# Surface chemistry of a minibinder against the Spo0A C-terminal domain

The target was the C-terminal domain of sporulation initiation factor Spo0A from Eubacteriales, the DNA-binding part of a master regulator of sporulation. The site is built mostly from helices and poses a mixed chemical problem. Aliphatic and aromatic side chains form greasy patches that a binder must cover, yet acidic and basic residues lie among them, often close together. A binder therefore has to bury nonpolar surface while placing charges of the correct sign beside it. No binding was measured for this note: the structures and the outcomes described are all computed.

Target sequence: MMDKLKVIRAFEKIAKKEGISVDEVRCEIQKAIDDAMQSDDPAVQAYWKKIKYKGEKPTPEEVVLYIAKQVKAY

Starting design, a minibinder of 89 residues: MSKEEVIAEKDRIIEEIKSGKYPRGFLLYLIIFPYLRGYLYVAKKRGEDTEEIKRALEELKEEVLKHTPKSDIRRLKLLIKVLDEVMEQ

Predicted complex (target, then binder):
């Protein structure tokens, strides 16, 4: 899917610009997602339920893809 | 949603961030970002002036970062950069 490729290329490009590995970019974004998912706020929990993901929690790629699709839905 | 409505929603979100209603501005950024970028996309397609929306997006980014705990700032900046890159492709 073209949007998935765009996400992959974006992670690669940002990692190169930052001088770090793609895995490090992913790890940092995953930490932010993990912290946000620990919220007790019902509105926060409702937000995470809208994101389709396959494992226990959404990956950085799944989160970014979801957001990109929301922008294009306008 | 009209340009005026997008700007009004952005202002409302900024006031909520400032009031401390949402302890993690990161989530508010994720909620409002699609609206601002979506309108920017539509405005560009219509040949409308985009400067006010671009300014609103930068204002939101600045306000979110001001209210982001120091431990999260690098993480949020990386996420913002990735999102911006996806939208530019």
């Amino acid at each position: 899917m073209m949007d998935k490729l765009k996400v992959i290329r974006a992670f690669e490009k940002i990692a190169k610009k930052e001088g770090i590995s793609v895995d490090e970019v992913r790890c940092e974004i995953q930490k932010a997602i993990d912290d946000a998912m620990q919220s007790d706020d019902p509105a926060v929990q409702a937000y995470w339920k809208k994101i389709k993901y396959k494992g226990e929690k959404p990956t950085p790629e799944e989160v970014v893809l979801y957001i990109a699709k929301q922008v294009k839905a306008y | 949603m009209s340009k005026e409505e997008v700007i009004a929603e952005k202002d409302r979100i900024i006031e909520e961030i400032k009031s401390g209603k949402y302890p993690r501005g990161f989530l508010l950024y994720l909620i409002i970002f699609p609206y601002l970028r979506g309108y920017l996309y539509v405005a560009k397609k219509r040949g409308e002036d985009t400067e006010e929306i671009k300014r609103a997006l930068e204002e939101l980014k600045e306000e979110v970062l001001k209210h982001t705990p120091k431990s999260d700032i690098r993480r949020l900046k990386l996420l913002i950069k990735v999102l911006d890159e996806v939208m530019e492709q």

Two binder helices, the second and the fourth, supplied nearly all the modelled contacts. Mutations always refer to the binder. Each step was compared with the current lead, which at first was the starting design.

## The helix 2 core and position 75 of helix 4

The first step combined L30I and F33M, both in helix 2. Leu30 packed against target Tyr47 and Ile67, and Phe33 against target Ile67 and Val71. The short version for L30I/F33M: likely no change in binding, so the starting design remained the current lead. Ile30 kept Ile67, added target Trp48 and made a hydrogen bond to Tyr47 through its backbone, whereas Met33 had no steady contact. Gains at one position may have offset losses at the other, since both new residues were still nonpolar.

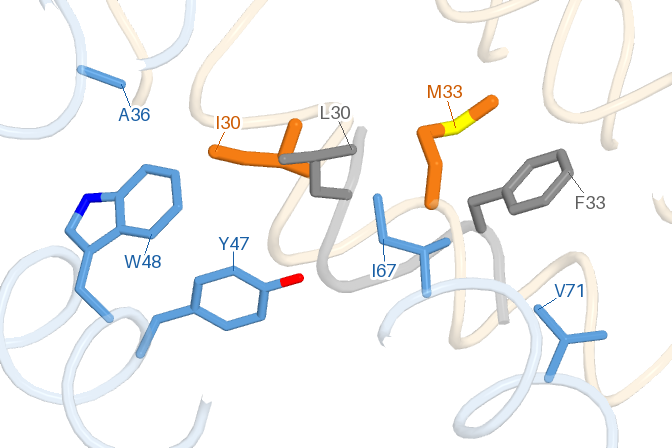
The L30I/F33M mutations near target Tyr47, Trp48, Ile67 and Val71, with the old side chains in gray, the new ones in orange and the target's residues in blue. Each close-up shows one of several predicted models, with close polar atoms joined by dashes; the text follows the consensus of the predictions, so the two can differ.

The next step joined R75H, in helix 4, to Q89D, at the C-terminal end. Arg75 formed salt bridges with target Glu28 and Asp35, although it also sat close to the like-charged Lys31; Gln89 rested on target Lys6. The R75H/Q89D variant, modelled in complex with the target, was seemingly no different as a binder, and it was not carried forward. His75 lost the salt bridges but still lay against Glu28, Lys31 and Ala32, while Asp89 made only slight contact with Lys6. Relief from the like charge of Lys31 may have helped to balance the lost pairing.

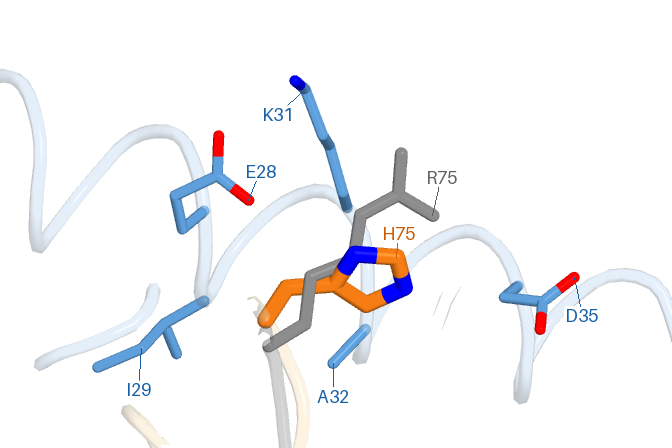
The R75H mutation among target Glu28, Ile29, Lys31, Ala32 and Asp35.

F33Y and R75L were then tried together on the same lead. Phe33 was the residue covering target Ile67 and Val71, and Arg75 the one paired with Glu28 and Asp35. In the F33Y/R75L variant, recognition of the target was predicted to be poorer, and the current lead stayed as it was. Tyr33 kept Val71 but not Ile67, and Leu75 touched Glu28 and Ala32 without any salt bridge. A nonpolar side chain probably suited this charged neighborhood poorly, though the tyrosine may have contributed.

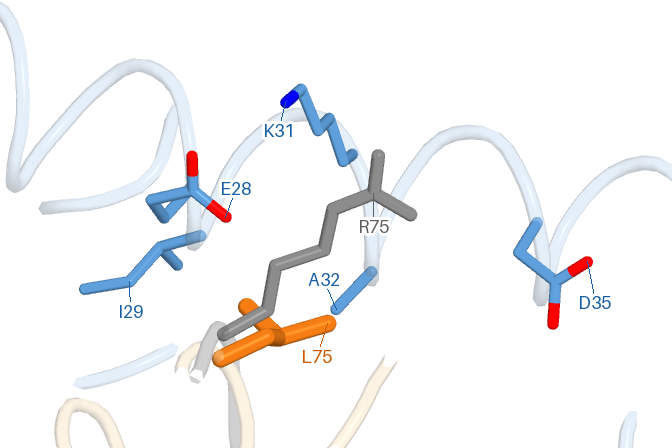
The R75L mutation among target Glu28, Ile29, Lys31, Ala32 and Asp35.

Four mutations followed: T50V, R75Q, E85V and M87E. Thr50 touched nothing on the target. Arg75 had its salt bridges, Glu85 paired with target Lys13 while packing on Ala10 and Ile14, and Met87 covered target Ala68 and Val71. The short version for T50V/R75Q/E85V/M87E: likely no change, and the set was left behind. Gln75 kept only Glu28, Val85 kept its packing without the salt bridge, and Glu87 just grazed Val71. Elsewhere, binder Arg24 gained a salt bridge with target Asp35, which may have compensated in part.

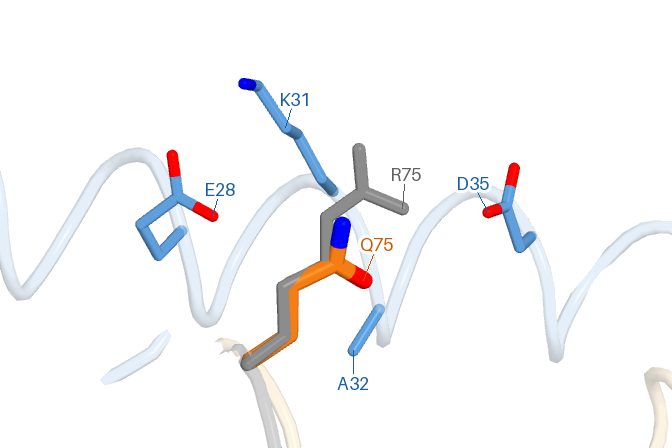
The R75Q mutation near target Glu28, Lys31, Ala32 and Asp35.

## Positions 27, 31 and 42 along helix 2

This step paired L27Q with V42K. Leu27 packed on target Val44 and Tyr47; Val42, near the end of the helix, had no steady contact. The L27Q/V42K variant, modelled in complex with the target, was seemingly a far stronger binder, and it became the current lead. Gln27 held both of Leu27's contacts, and Lys42 reached target Tyr74. Binder Pro23 also settled on target Ala36 and Ser39, and Phe26 on Trp48. Position 27 evidently did not need a purely greasy side chain, but these contacts do not show which mutation produced so large a gain.

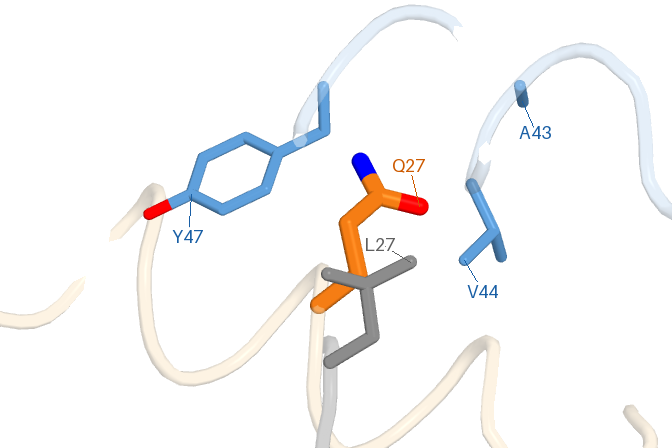
The L27Q mutation beside target Ala43, Val44 and Tyr47.

With those two mutations in place, Q27T and I31E were added. Gln27 lay on target Val44 and Tyr47, and Ile31 on Tyr47 alone. In the Q27T/I31E variant, recognition of the target was predicted to be better, and this pair too was carried forward. Thr27 preserved both contacts. Glu31 stayed against Tyr47 and formed a salt bridge with target Lys50, while binder Arg24 now paired with Asp41. The opposite charges of Glu31 and Lys50 offer a likely reason, although the pair was not separated.

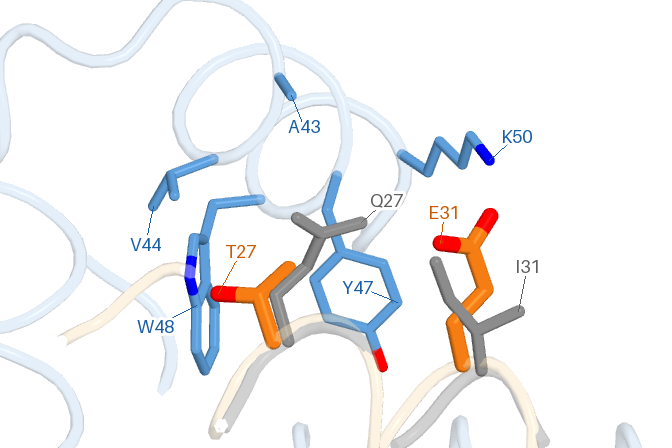
The Q27T/I31E mutations near target Ala43, Val44, Tyr47, Trp48 and Lys50.

## The loop before helix 2 and its first turns

P23S and R75K came next. Pro23, in the loop before helix 2, packed on target Ala36, Ser39 and Val44, and Arg75 now paired with Glu28. The short version for P23S/R75K: likely worse binding, with the current lead unchanged. Ser23 had no steady contact, while Lys75 kept a positive charge and paired with Asp35 instead. The smaller, more polar serine probably gave up useful nonpolar cover, but the lysine cannot be excluded as a cause.

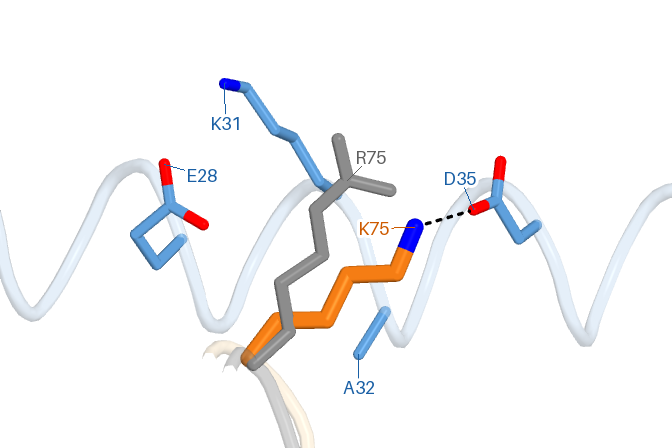
The R75K mutation near target Glu28, Lys31, Ala32 and Asp35.

R24L was tried with V82I. Arg24, at the start of helix 2, held a salt bridge with target Asp41; Val82, in helix 4, packed on Phe11, Ile14 and Val64. The R24L/V82I variant, modelled in complex with the target, was seemingly a weaker binder, and it was set aside. Ile82 reproduced every contact of the valine. Leu24 leaned on target Val44 instead of pairing with Asp41, so a greasy side chain beside an acidic residue is the likelier fault, though not a proven one.

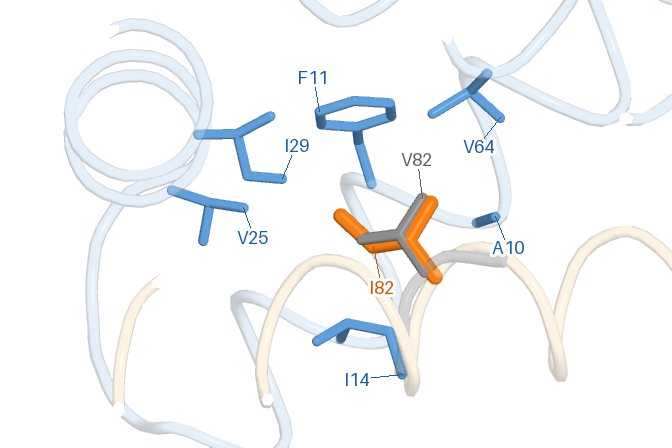
The V82I mutation among target Ala10, Phe11, Ile14, Val25, Ile29 and Val64.

The following set was P23R, F26Y, L30Y and P34E. Pro23 had its three contacts; Phe26 packed on target Ala32, Ala36 and Trp48; Leu30 on Tyr47, Trp48 and Ile67; and Pro34 on Gln70 and Val71. In the P23R/F26Y/L30Y/P34E variant, recognition of the target was predicted to be far poorer, and none of it was kept. Arg23 and Tyr26 lost all steady contact. Tyr30 held its neighbors, and Glu34 gained a hydrogen bond to Tyr47. The loss of nonpolar cover at 23 and 26 probably mattered, but the four effects cannot be divided.

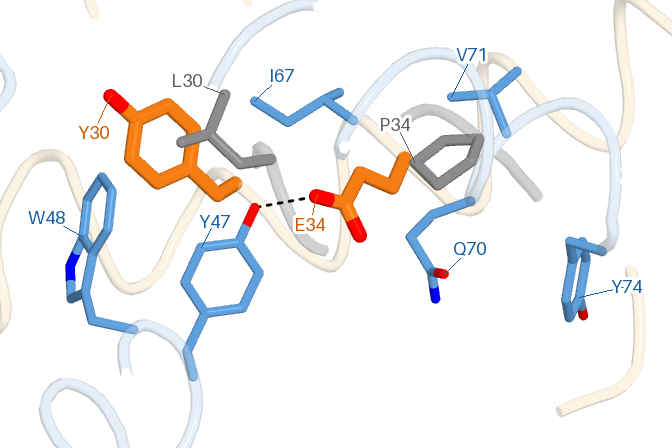
The P34E/L30Y mutations near target Tyr47, Trp48, Ile67, Gln70, Val71 and Tyr74.

Position 24 was revisited with R24H, alongside Y35F. Arg24 was paired with target Asp41, and Tyr35 both packed on and hydrogen-bonded to Tyr74. The short version for R24H/Y35F: likely no change, and the current lead stood. His24 only skimmed Asp41, Ala43 and Val44, and Phe35 kept its packing without the hydrogen bond. Aromatic contact with Tyr74 probably mattered more than the hydroxyl, and the polar histidine seemed acceptable near Asp41.

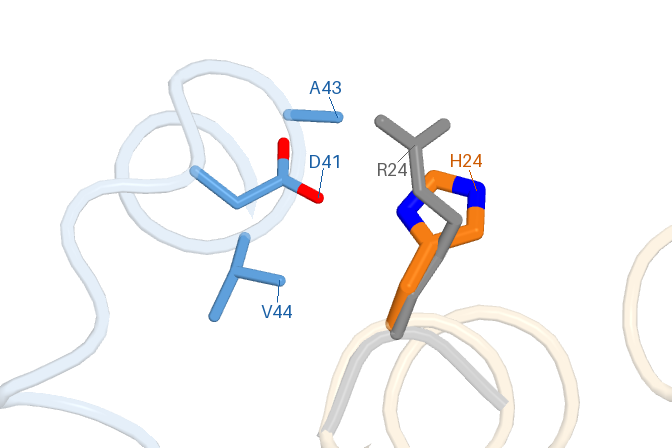
The R24H mutation near target Asp41, Ala43 and Val44.

## The helix 4 face and its charged neighbors

K81P and L83Q both altered helix 4. Lys81 packed on target Ile14 and paired with Glu18, while Leu83 covered Val64 and Ile67. The K81P/L83Q variant, modelled in complex with the target, was seemingly a weaker binder, so the lead did not move. Pro81 still touched Ile14 but had no charge for Glu18, and Gln83 kept only Ile67. Proline tends to disturb a helix and glutamine is a poor match for aliphatic neighbors; either could account for the loss.

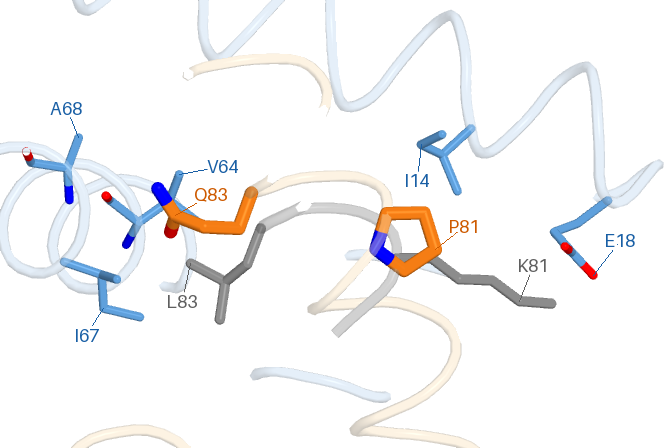
The L83Q/K81P mutations near target Ile14, Glu18, Val64, Ile67 and Ala68.

Another set of four was E31S, P34L, R74A and R75E. Glu31 was paired with target Lys50, Pro34 packed on Gln70 and Val71, Arg74 was paired with Glu24, and Arg75 with Glu28. In the E31S/P34L/R74A/R75E variant, recognition of the target was predicted to be far poorer, and the lead was retained. Ser31 and Ala74 touched nothing steadily, and Leu34 moved to Ile67. Glu75 faced the like charges of Glu28 and Asp35, which was probably a large part of the penalty, with lost salt bridges adding to it.

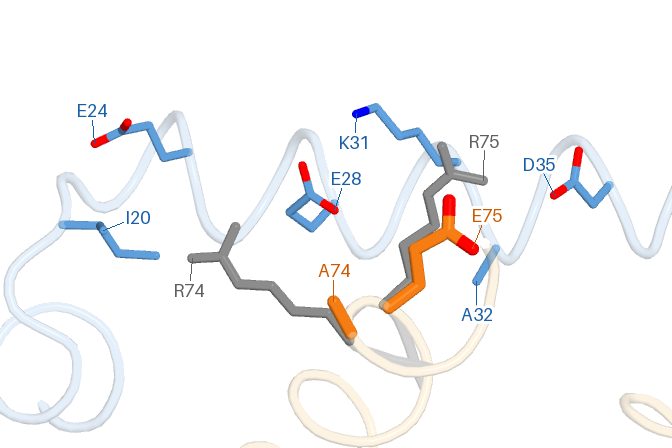
The R75E/R74A mutations near target Ile20, Glu24, Glu28, Lys31, Ala32 and Asp35.

E31D, P34F, L79G and E85W were tested together next. Glu31 and Pro34 were as just described; Leu79 packed on target Ile29, and Glu85 paired with Lys13 while touching Ala10 and Ile14. The short version for E31D/P34F/L79G/E85W: likely far worse binding, and the current lead survived. Asp31 lost both Tyr47 and Lys50, Phe34 held only Ile67, and Gly79 scarcely met Ile29. Trp85 packed on Arg9, Ala10 and Lys13. Aspartate's shorter side chain and glycine's lack of one probably both cost contact, but the blame cannot be apportioned.

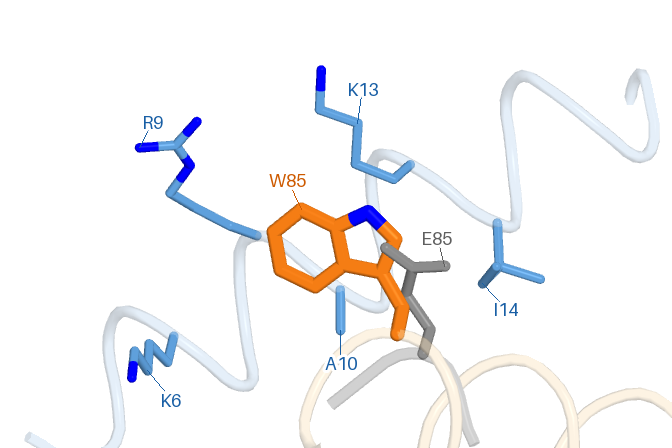
The E85W mutation among target Lys6, Arg9, Ala10, Lys13 and Ile14.

R37K and D72E were both charge-preserving. Arg37 packed on target Val71, and Asp72 sat near the like-charged Asp35. The R37K/D72E variant, modelled in complex with the target, was seemingly no different as a binder, and it was not adopted. Lys37 kept Val71, and Glu72 remained near Asp35, now touching it. With neither charge altered, little change was to be expected.

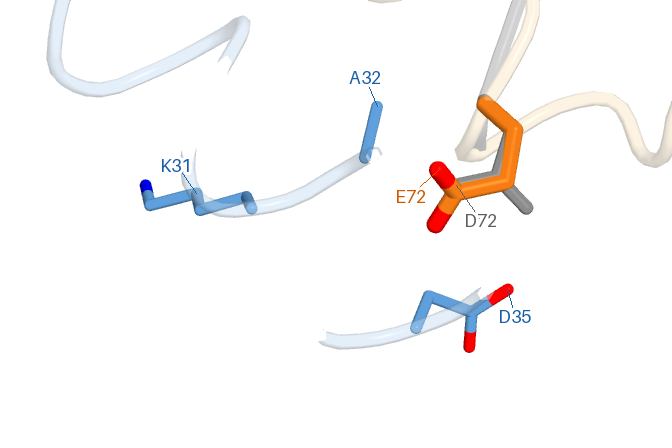
The D72E mutation near target Lys31, Ala32 and Asp35.

## The patch around target Ile67 and Val71

This step gathered Y22F, R37M, E63V and M87E. Tyr22 and Glu63 had no steady contact, Arg37 packed on target Val71, and Met87 on Ala68 and Val71. In the Y22F/R37M/E63V/M87E variant, recognition of the target was predicted to be better, and all four mutations entered the current lead. Met37 and Glu87 both touched Val71, Phe22 came only marginally near Asp35, and binder Pro34 added Ile67. Methionine, being nonpolar, may suit Val71 better than arginine, but no single mutation can claim the gain.

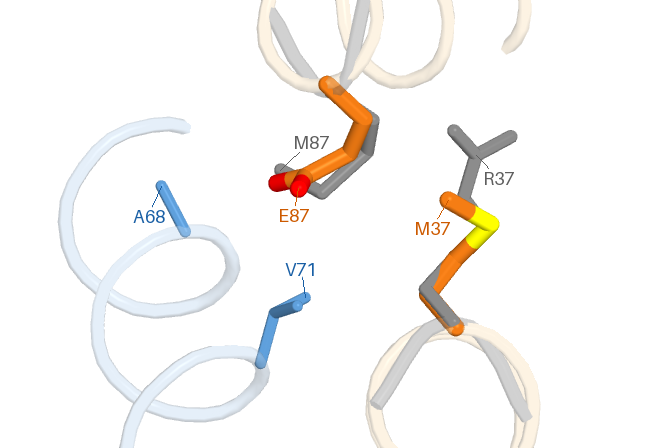
The M87E/R37M mutations beside target Ala68 and Val71.

L30M, F33A, L83G and V86A then trimmed or swapped nonpolar side chains. Leu30 packed on target Tyr47, Trp48 and Ile67; Phe33 on Ile67; Leu83 on Val64 and Ile67; and Val86 on Val7. The short version for L30M/F33A/L83G/V86A: likely far worse binding, and the lead was unaffected. Met30 and Ala86 kept their contacts, but Ala33 had none and Gly83 little more than a brush with Val64. Lost nonpolar bulk at 33 and 83 is the probable reason.

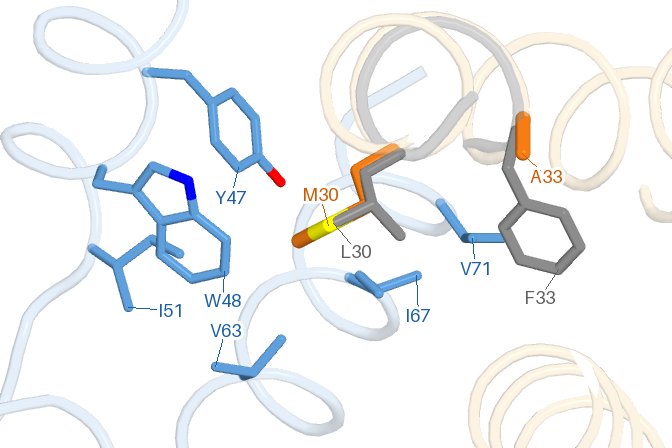
The L30M/F33A mutations near target Tyr47, Trp48, Ile51, Val63, Ile67 and Val71.

P23S returned, now with P34A. Pro23 lay on target Ala36, Ser39 and Val44, and Pro34 on Ile67, Gln70, Val71 and Tyr74. The P23S/P34A variant, modelled in complex with the target, was seemingly a weaker binder, and it was not carried forward. Ser23 kept Ala36 and hydrogen-bonded to Ser39, while Ala34 retained only Gln70. The smaller alanine probably left nonpolar surface uncovered, with an uncertain share due to the serine.

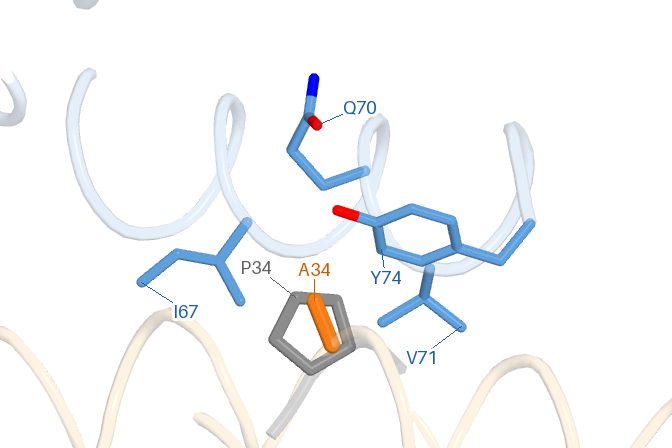
The P34A mutation near target Ile67, Gln70, Val71 and Tyr74.

## The overall best design

The best design was the one that took in Y22F/R37M/E63V/M87E. Relative to the start it also carried V42K, I31E and threonine at position 27, and it was predicted to bind far better. In its final model Glu31 still packed on target Tyr47, but the salt bridge with Lys50 was no longer evident, so that pairing should be treated as uncertain.

Final design: MSKEEVIAEKDRIIEEIKSGKFPRGFTLYLEIFPYLMGYLYKAKKRGEDTEEIKRALEELKEVVLKHTPKSDIRRLKLLIKVLDEVEEQ

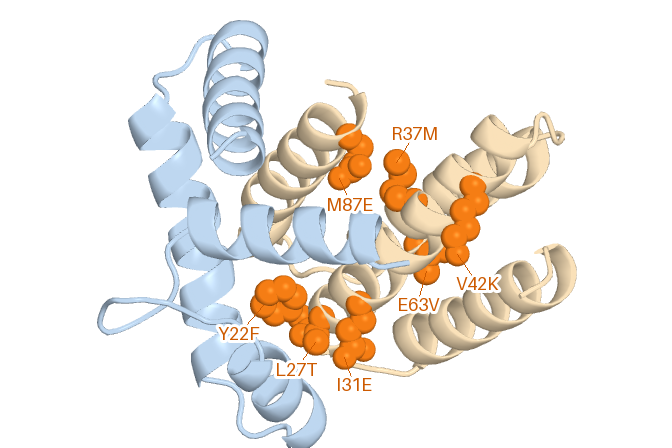
The whole final complex, with the target in pale blue, the binder in pale orange and the side chains that differ from the start as orange spheres.

## What this target wants from a binder

The predictions favor a nonpolar stripe on binder helix 2. Phe26 covers target Ala32, Ala36 and Trp48, Leu30 covers Tyr47, Trp48 and Ile67, and Phe33 covers Ile67. Isoleucine at 30 and methionine at 33 were tolerated together, but tyrosine or alanine at 33 appeared only in weaker variants. Prolines 23 and 34 also look worth keeping, since every set that replaced either was predicted to be worse, though neither was tested alone.

Around that stripe, polarity is welcome. Glutamine and then threonine at 27 accompanied gains while still touching Val44 and Tyr47. Glutamate at 31 arrived with a gain, and serine or aspartate there came only in much weaker sets. Position 24 accepted arginine or histidine, while leucine came with a loss. Position 35 seems to need an aromatic ring, and 37 tolerated lysine and may prefer methionine.

On helix 4, the predictions favor aliphatic residues at 79, 82 and 83, facing target Ile29, Phe11, Ile14, Val64 and Ile67, with Lys81 and Arg74 opposite Glu18 and Glu24. Arginine is a sound choice at 75, where histidine and glutamine passed without apparent cost; leucine and lysine accompanied losses, and glutamate a large one. Glutamate at 85 can pair with Lys13, though valine was tolerated in a mixed set.

The main things to avoid are negative charge at 75 beside Glu28 and Asp35, glycine or proline within helix 4, and cutting back the nonpolar side chains that cover Ile67 and its neighbors. Most of these lessons rest on combined mutations, so they are best read as predicted tendencies, to be tested one position at a time.